Side chain edits in a minibinder for Clostridium TtcA

The target is tRNA 2-thiocytidine(32) synthetase TtcA from Clostridium, possibly just one domain of it.

Target sequence: MQRLLGKLRRAVGDFNLIQNGYKIAVVLSGRKDSMVLLHLLKKFQSFSPEKFDLIAITLDTMAVSDFSPLETVCSNINVPLYI

Starting minibinder: QNLELTASLRLPRPPDMSDEEFARRLRRTLRRIRRLRREGRLAAEPVDVPPNIVFAGAISEETDDEEIERTAVRLAERMRRRGLPVLFLFFVFD

Predicted structure:
């Protein structure tokens, strides 16, 4: 997590990926890569110089059969989930 | 774990772009992401006008490009119906 977070911070800073006032929706597939991204962005939100809102979204195009694990993860880190 | 963040890309979706044109650009972008990743040249691109809503998605070797396409097209369609510009950020993992 800490190594990934350092890479995210550098990429955001070097390329201006995230700007003040952004409303960022993380697209959750239930696979590890999207879940890692969610946690990275939530942690980054806590110390980012840019102020942005963070939510999660999942769609039926993503072959998720059970939304309960996604709901639990989002609740645990206080990120609203929209389905 | 084994995931390593290698790059990030932006794909803007102007509100007047057709769904078909967006899908073509998305497919081209996904192919470009895979190629540039193999070459070690993948980098973020600036966006001229910041959008109201930004969609962030993960790409890895396990990611199905058809799933990304279906999802991003559906999201772009919803925002077009609302007249909102959108930006897609792709975070690429090893």
């Amino acid at each position: 997590m800490q190594r990934l977070l350092g890479k995210l911070r550098r990429a955001v800073g070097d390329f201006n990926l995230i700007q003040n006032g952004y409303k960022i929706a993380v697209v959750l597939s239930g696979r590890k890569d999207s879940m890692v991204l969610l946690h990275l962005l939530k942690k980054f939100q806590s110390f980012s110089p840019e102020k942005f809102d963070l939510i999660a979204i999942t769609l039926d195009t993503m072959a998720v059969s059970d939304f309960s694990p996604l709901e639990t993860v989002c609740s645990n880190i206080n990120v609203p989930l929209y389905i | 774990q084994n995931l390593e963040l290698t790059a990030s890309l932006r794909l803007p979706r102007p509100p007047d772009m057709s769904d078909e044109e967006f899908a073509r650009r998305l497919r081209r972008t996904l192919r470009r992401i895979r190629r540039l990743r193999r070459e070690g040249r993948l980098a973020a691109e600036p966006v001229d006008v910041p959008p109201n809503i930004v969609f962030a998605g993960a790409i890895s070797e396990e990611t199905d490009d058809e799933e990304i396409e279906r999802t991003a097209v559906r999201l772009a369609e919803r925002m077009r119906r609302r007249g909102l510009p959108v930006l897609f950020l792709f975070f690429v993992f090893d």

All structures and outcomes here are computed, so any change in binding is a prediction rather than a measurement.

The first variant, F55E with R70Q, is strongly disfavored by the calculation and yields no reliable complex. In the starting design, binder F55 rests on target A25 and V27, and binder R70 leans on target T61. A charged glutamate probably suits that nonpolar strand surface poorly, though either edit could be responsible.

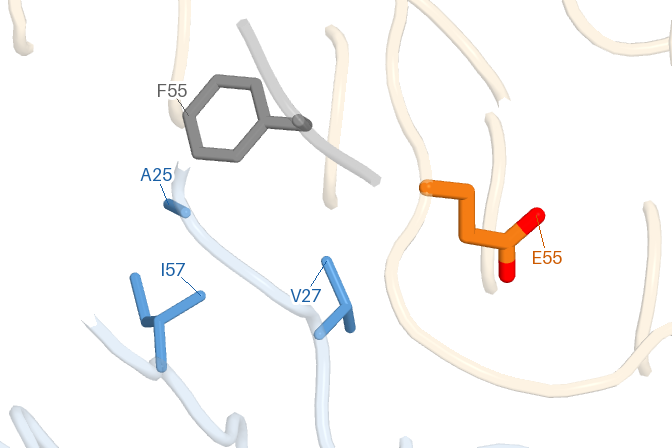
F55E laid onto the earlier pose near target A25, V27 and I57, with the old side chain gray, the new one orange and target residues blue. The close-ups each come from a single predicted structure, whose polar contacts are dashed; the description keeps to bonds found in a majority of the models.

P50E with I53S scores far below the starting design, which remains the incumbent. The model cannot place this variant with confidence. Binder P50 has no lasting target contact and I53 only grazes target K23, so the contacts explain little. Losing a rigid proline and a strand-favoring isoleucine may unsettle the binder itself.

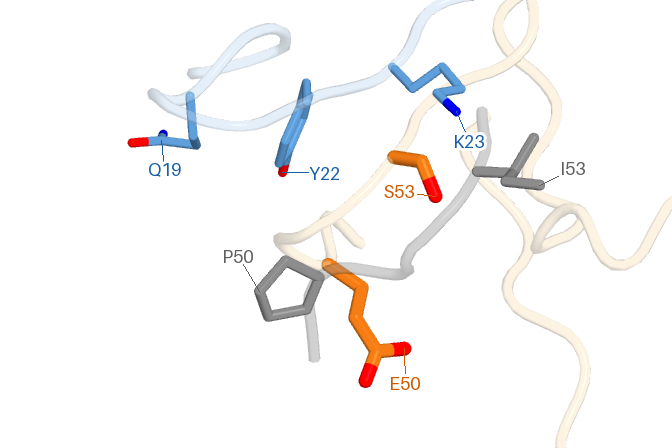
I53S and P50E, with target Q19, Y22 and K23.

V54Y with A58Y is a large predicted loss, with no dependable pose. In the incumbent, binder V54 sits against target Y22 and I24 while its backbone hydrogen-bonds to target K23 and A25. Binder A58 fits against target D33 and L37. Tyrosine may be too bulky at one or both sites.

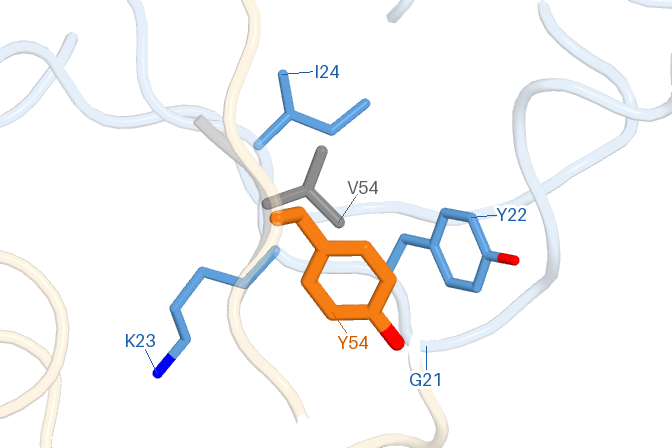
V54Y beside target G21, Y22, K23 and I24.

N52L with T63K is predicted to be highly damaging, and its placement is uncertain. Binder N52 only brushes target K23, but binder T63 hydrogen-bonds to target D33. Lysine offers a complementary charge, yet its long, flexible chain may be a poor substitute for a short hydroxyl group.

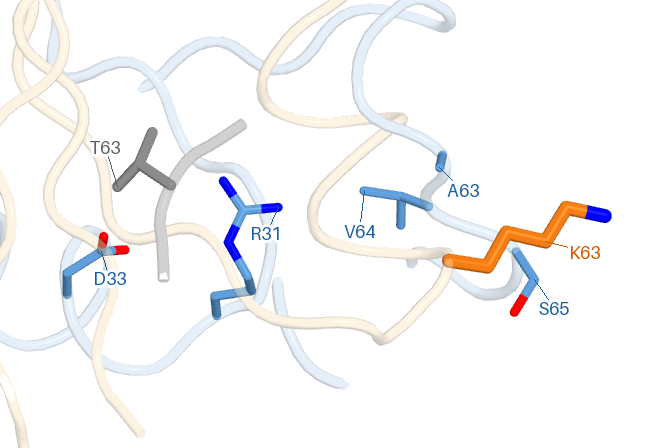
T63K laid onto the earlier pose, near target R31, D33 and A63.

The variant with L3N and A58G is far inferior by the score and finds no convincing pose. Binder L3 normally lies across target K32, D33 and V36, close to where binder A58 meets target D33 and L37. Both edits remove nonpolar surface, which plausibly weakens the fit against this helix.

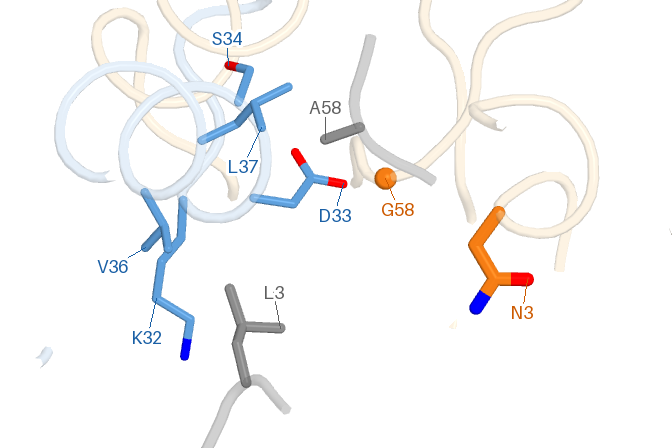
L3N and A58G laid onto the earlier pose, with target K32, D33, V36 and L37.

A43G with I53A also falls far below the incumbent in the calculation, leaving no trustworthy complex. Binder A43 has no stable target contact and I53 has little. As with serine at binder position 53, the cost may lie in a less stable strand, but neither variant tests that position alone.

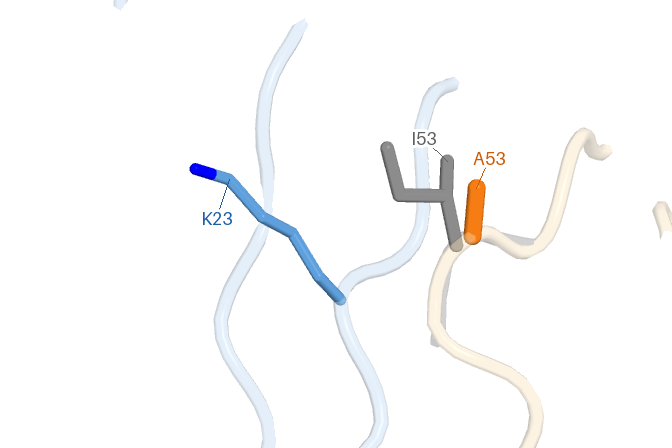
I53A next to target K23.

D48P with G57I is a predicted gain and becomes the incumbent. Binder G57 only skims target L37, whereas the new isoleucine settles against target V27, and neighboring binder A56 gains contact with target V26. A branched nonpolar residue should suit this strand better than glycine. Binder position 48 makes no sustained contact either way, though proline could help by stiffening the loop.

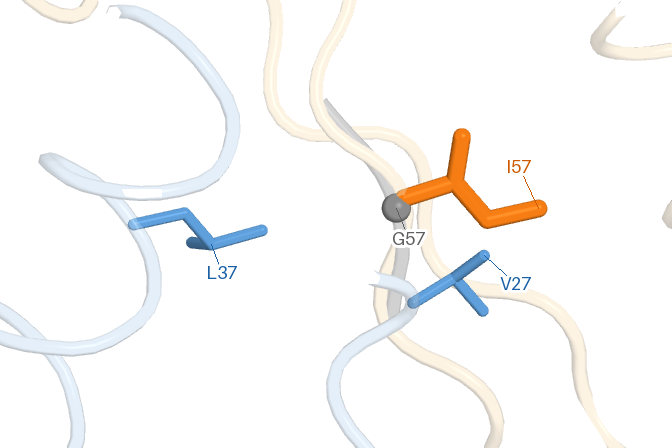
G57I with target V27 and L37.

A56Y with T71Y scores below the new incumbent. Binder Y56 keeps the backbone bonds to target A25 and V27 and extends its reach from target V26 to I24 and L41. Binder Y71 meets target V27 and L59, giving up threonine's hydrogen bond to target T61 and contact with M62. Binder R10 also loses its hold on target F15 through L17. The added aromatic surface apparently fails to repay what is displaced.

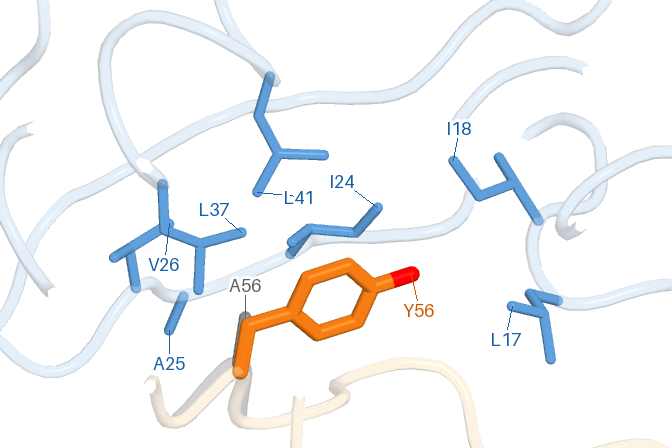
A56Y among target I24, A25, V26, L37 and L41.

R10Q with L89R is predicted to be tolerated, with little change, so the incumbent stays. Binder Q10 drops arginine's hydrogen bonds to the backbone of target F15 and N16, along with its contact with L17. Binder R89 lies against target L17 more fully than leucine does. Other contacts come and go, and the changes may simply cancel.

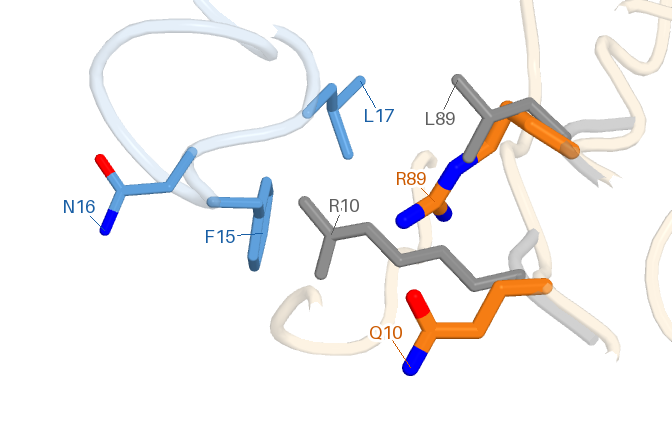
R10Q and L89R near target F15, N16 and L17.

Pairing R10Q with R74E scores about level with the incumbent and is not kept. Binder Q10 again loses the backbone bonds but still touches target L17. Binder E74 stays against target L59 while forfeiting the salt bridge to target D60. These polar links seem dispensable, perhaps because water competes for them.

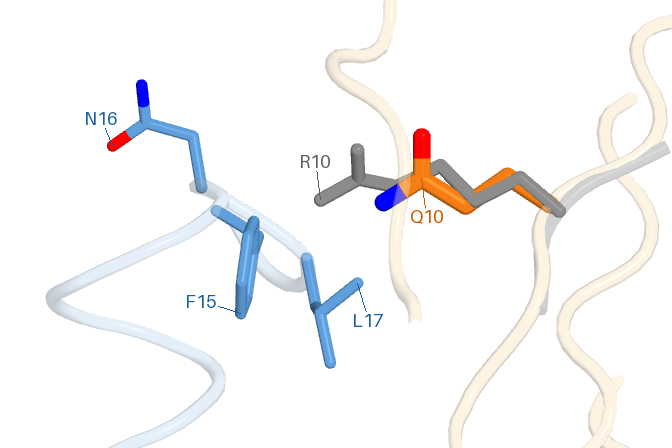
R10Q alongside target F15, N16 and L17.

V47H with P51W is roughly neutral by the score, leaving the incumbent in place. Binder position 47 has no persistent target contact before or after, and tryptophan at 51 grazes target Y22 much as proline does. The larger side chains apparently find little to grip.

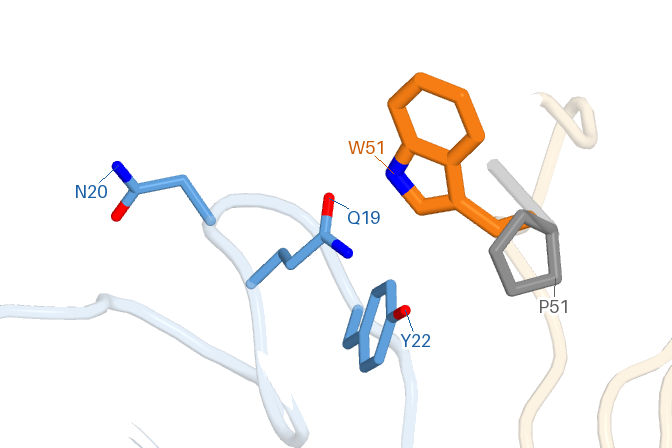
P51W near target Q19, N20 and Y22.

L42A with A76G is favored by the calculation, and both edits carry forward. Binder A42 contacts target F15, which the leucine does not reliably do, while position 76 remains out of contact. Binder I53, L75 and L89 gain contacts with target A25, I57 and L17, respectively. Binder R10 lets go of target N16 and L17, and binder E4 loses its salt bridge to target K7. The smaller residues may let the binder settle differently, although their contributions cannot be separated.

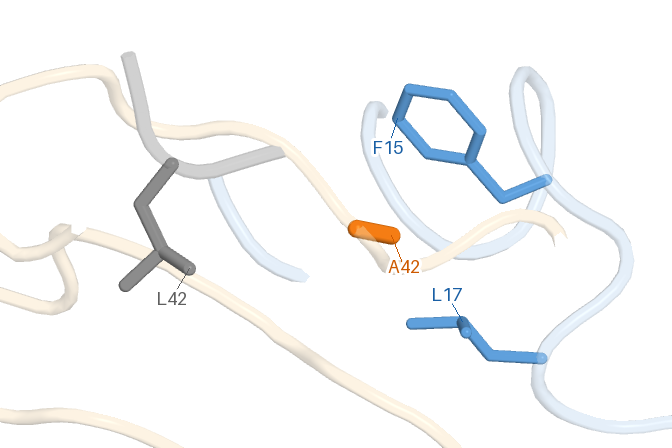
L42A with target F15 and L17, the old binder laid onto the new pose.

V54I with F93I is inferior by the score. Binder I54 keeps valine's contacts with target Y22 and I24 and its backbone pairing, while binder I93 still meets target V36 and L37. Elsewhere, binder R70 and L89 lose contacts and R10 regains some. The edited sites offer no clear explanation, though side chain shape may matter.

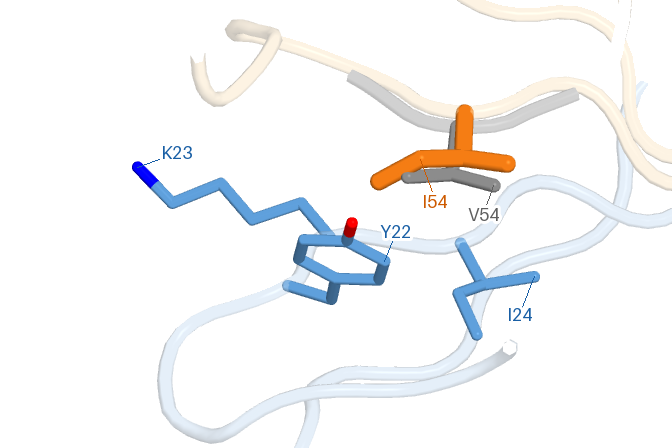
V54I against target Y22, K23 and I24.

The calculation disfavors F55Y with F93K. Binder Y55 covers target A25, V27 and I57 as phenylalanine does, but binder K93 retreats from target V36 and L37 to a glancing contact with D33 and V36. The hydrogen bonds from binder T63 to target D33 and binder T71 to target T61 also disappear. A charge facing nonpolar residues is a plausible cause, though the tyrosine hydroxyl could contribute.

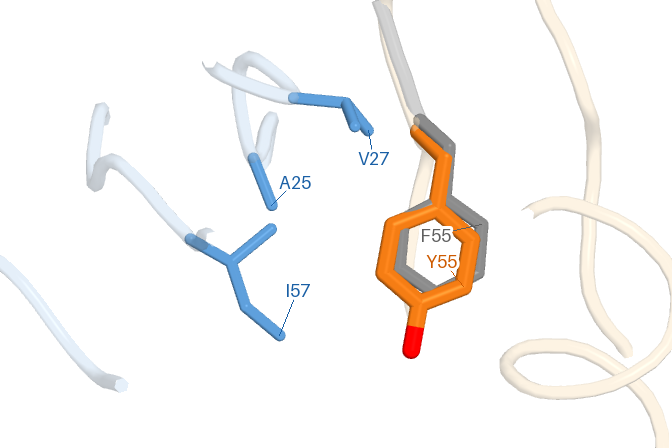
F55Y over target A25, V27 and I57.

L3V with F55A is a predicted loss. Binder V3 leaves target K32, D33 and V36 and just brushes L4. Binder A55 scarcely reaches target A25 and V27 and no longer meets target I57, while binder R74 and L75 lose target L59. Both replacements look too short to cover their patches.

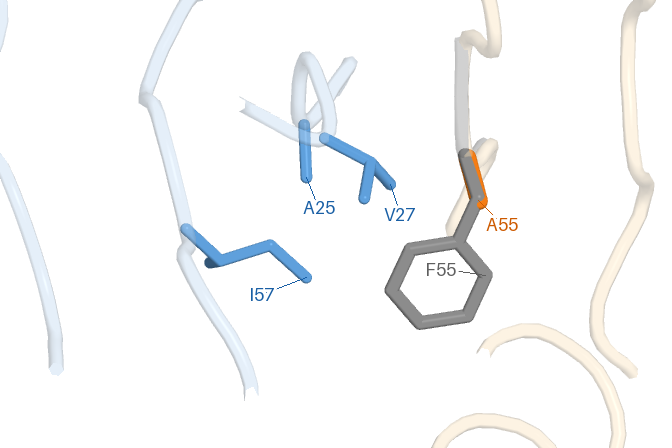
F55A facing target A25, V27 and I57.

Q1D with L5V scores below the incumbent. Binder position 1 stays only lightly in touch with target K32, despite aspartate's complementary charge. Binder L5 rests on target K7 and L8, whereas valine merely skims target L4 and K7. Binder E4 recovers its salt bridge to target K7, but that seemingly cannot offset the shorter nonpolar reach.

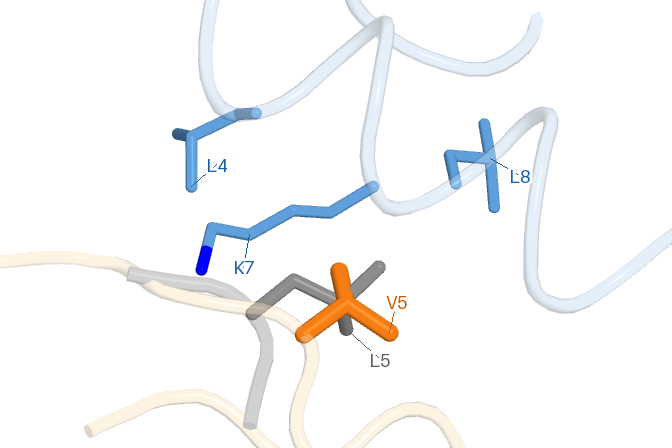
L5V near target L4, K7 and L8.

V54T with L87D is predicted to be damaging. Binder T54 preserves the backbone pairing and the contact with target I24 but loses Y22, and binder D87 largely withdraws from the same ring. Binder F55 and L75 also lose target I57. Target Y22 probably prefers the nonpolar neighbors that both edits remove.

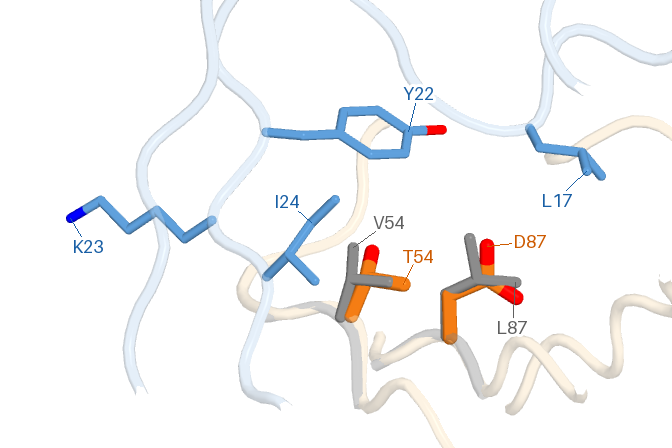
V54T and L87D, with target L17, Y22, K23 and I24.

R10Q with V49I is superior by the score and replaces the incumbent. Binder Q10 trades arginine's remaining hydrogen bond, to the backbone of target F15, for faint contact with F15, N16 and L17. Binder position 49 has no regular target contact with either residue, and binder E4 regains its salt bridge to target K7. The earlier R10Q variants score about level with their incumbent, so V49I or the changed background may matter, but the contacts do not settle it.

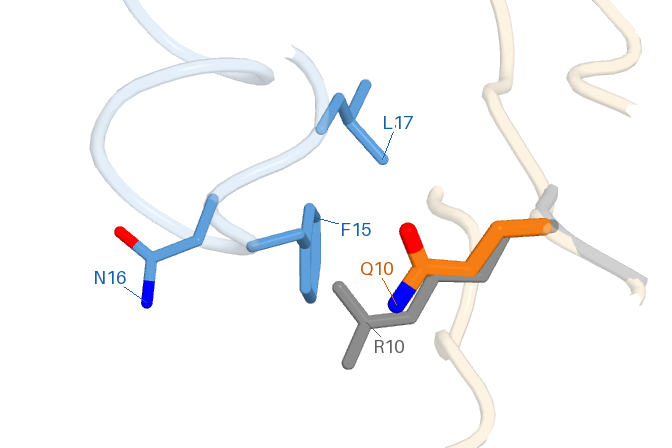
R10Q shown with target F15, N16 and L17.

L3V with E67R is disfavored by the calculation. Binder V3 again gives up target K32 and D33, only grazing L4 and V36. Binder R67 stays on target M62 and hydrogen-bonds to the backbone of T61, but glutamate's salt bridge to target R31 is gone. Binder R70 and T71 lose their links to target T61. Both shorter reach and reversed charge are plausible costs.

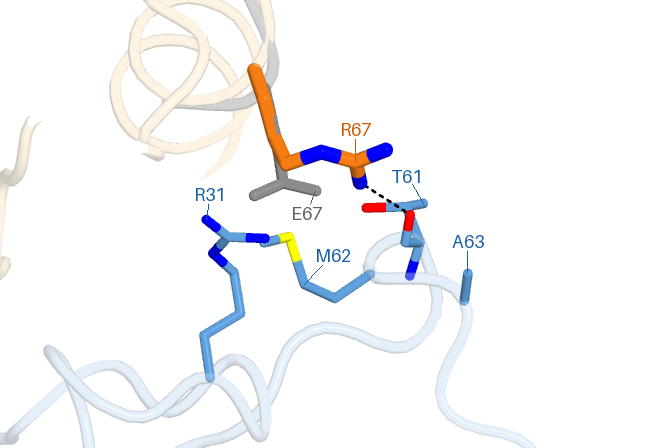
E67R near target R31, T61, M62 and A63.

The best design overall carries R10Q, L42A, D48P, V49I, G57I and A76G. It scores far above the start and has a confidently predicted interface.

Final minibinder: QNLELTASLQLPRPPDMSDEEFARRLRRTLRRIRRLRREGRAAAEPVPIPPNIVFAIAISEETDDEEIERTAVRLGERMRRRGLPVLFLFFVFD

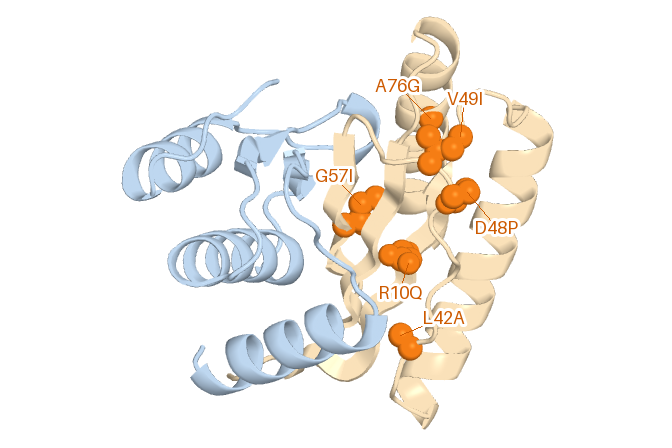
The final complex, with the target pale blue, the binder pale orange and side chains that differ from the start as orange spheres.

The predictions favor a binder strand that pairs, through the backbone of V54 and A56, with target K23, A25 and V27. Its side chains do best when nonpolar and closely fitted: valine at binder 54 beside target Y22, phenylalanine at 55 over target A25, V27 and I57, alanine at 56 and 58, and isoleucine at 53 and 57. Against the target helices, the favored design keeps leucine at binder 3 and 5 and phenylalanine at 91 and 93, together covering target L4, L8, V36, L37 and L40. Binder L87 adds cover for target Y22.

Among polar contacts, the predictions support keeping binder T63 on target D33, T71 on target T61 and E67 opposite target R31, while the arginines at binder 10 and 74 appear replaceable. They argue against charges on the nonpolar patches, shortening binder L3, L5 or F55, and crowding binder 54, 56 or 58 with tyrosine. Because every variant pairs its edits, each preference at a single position remains an inference.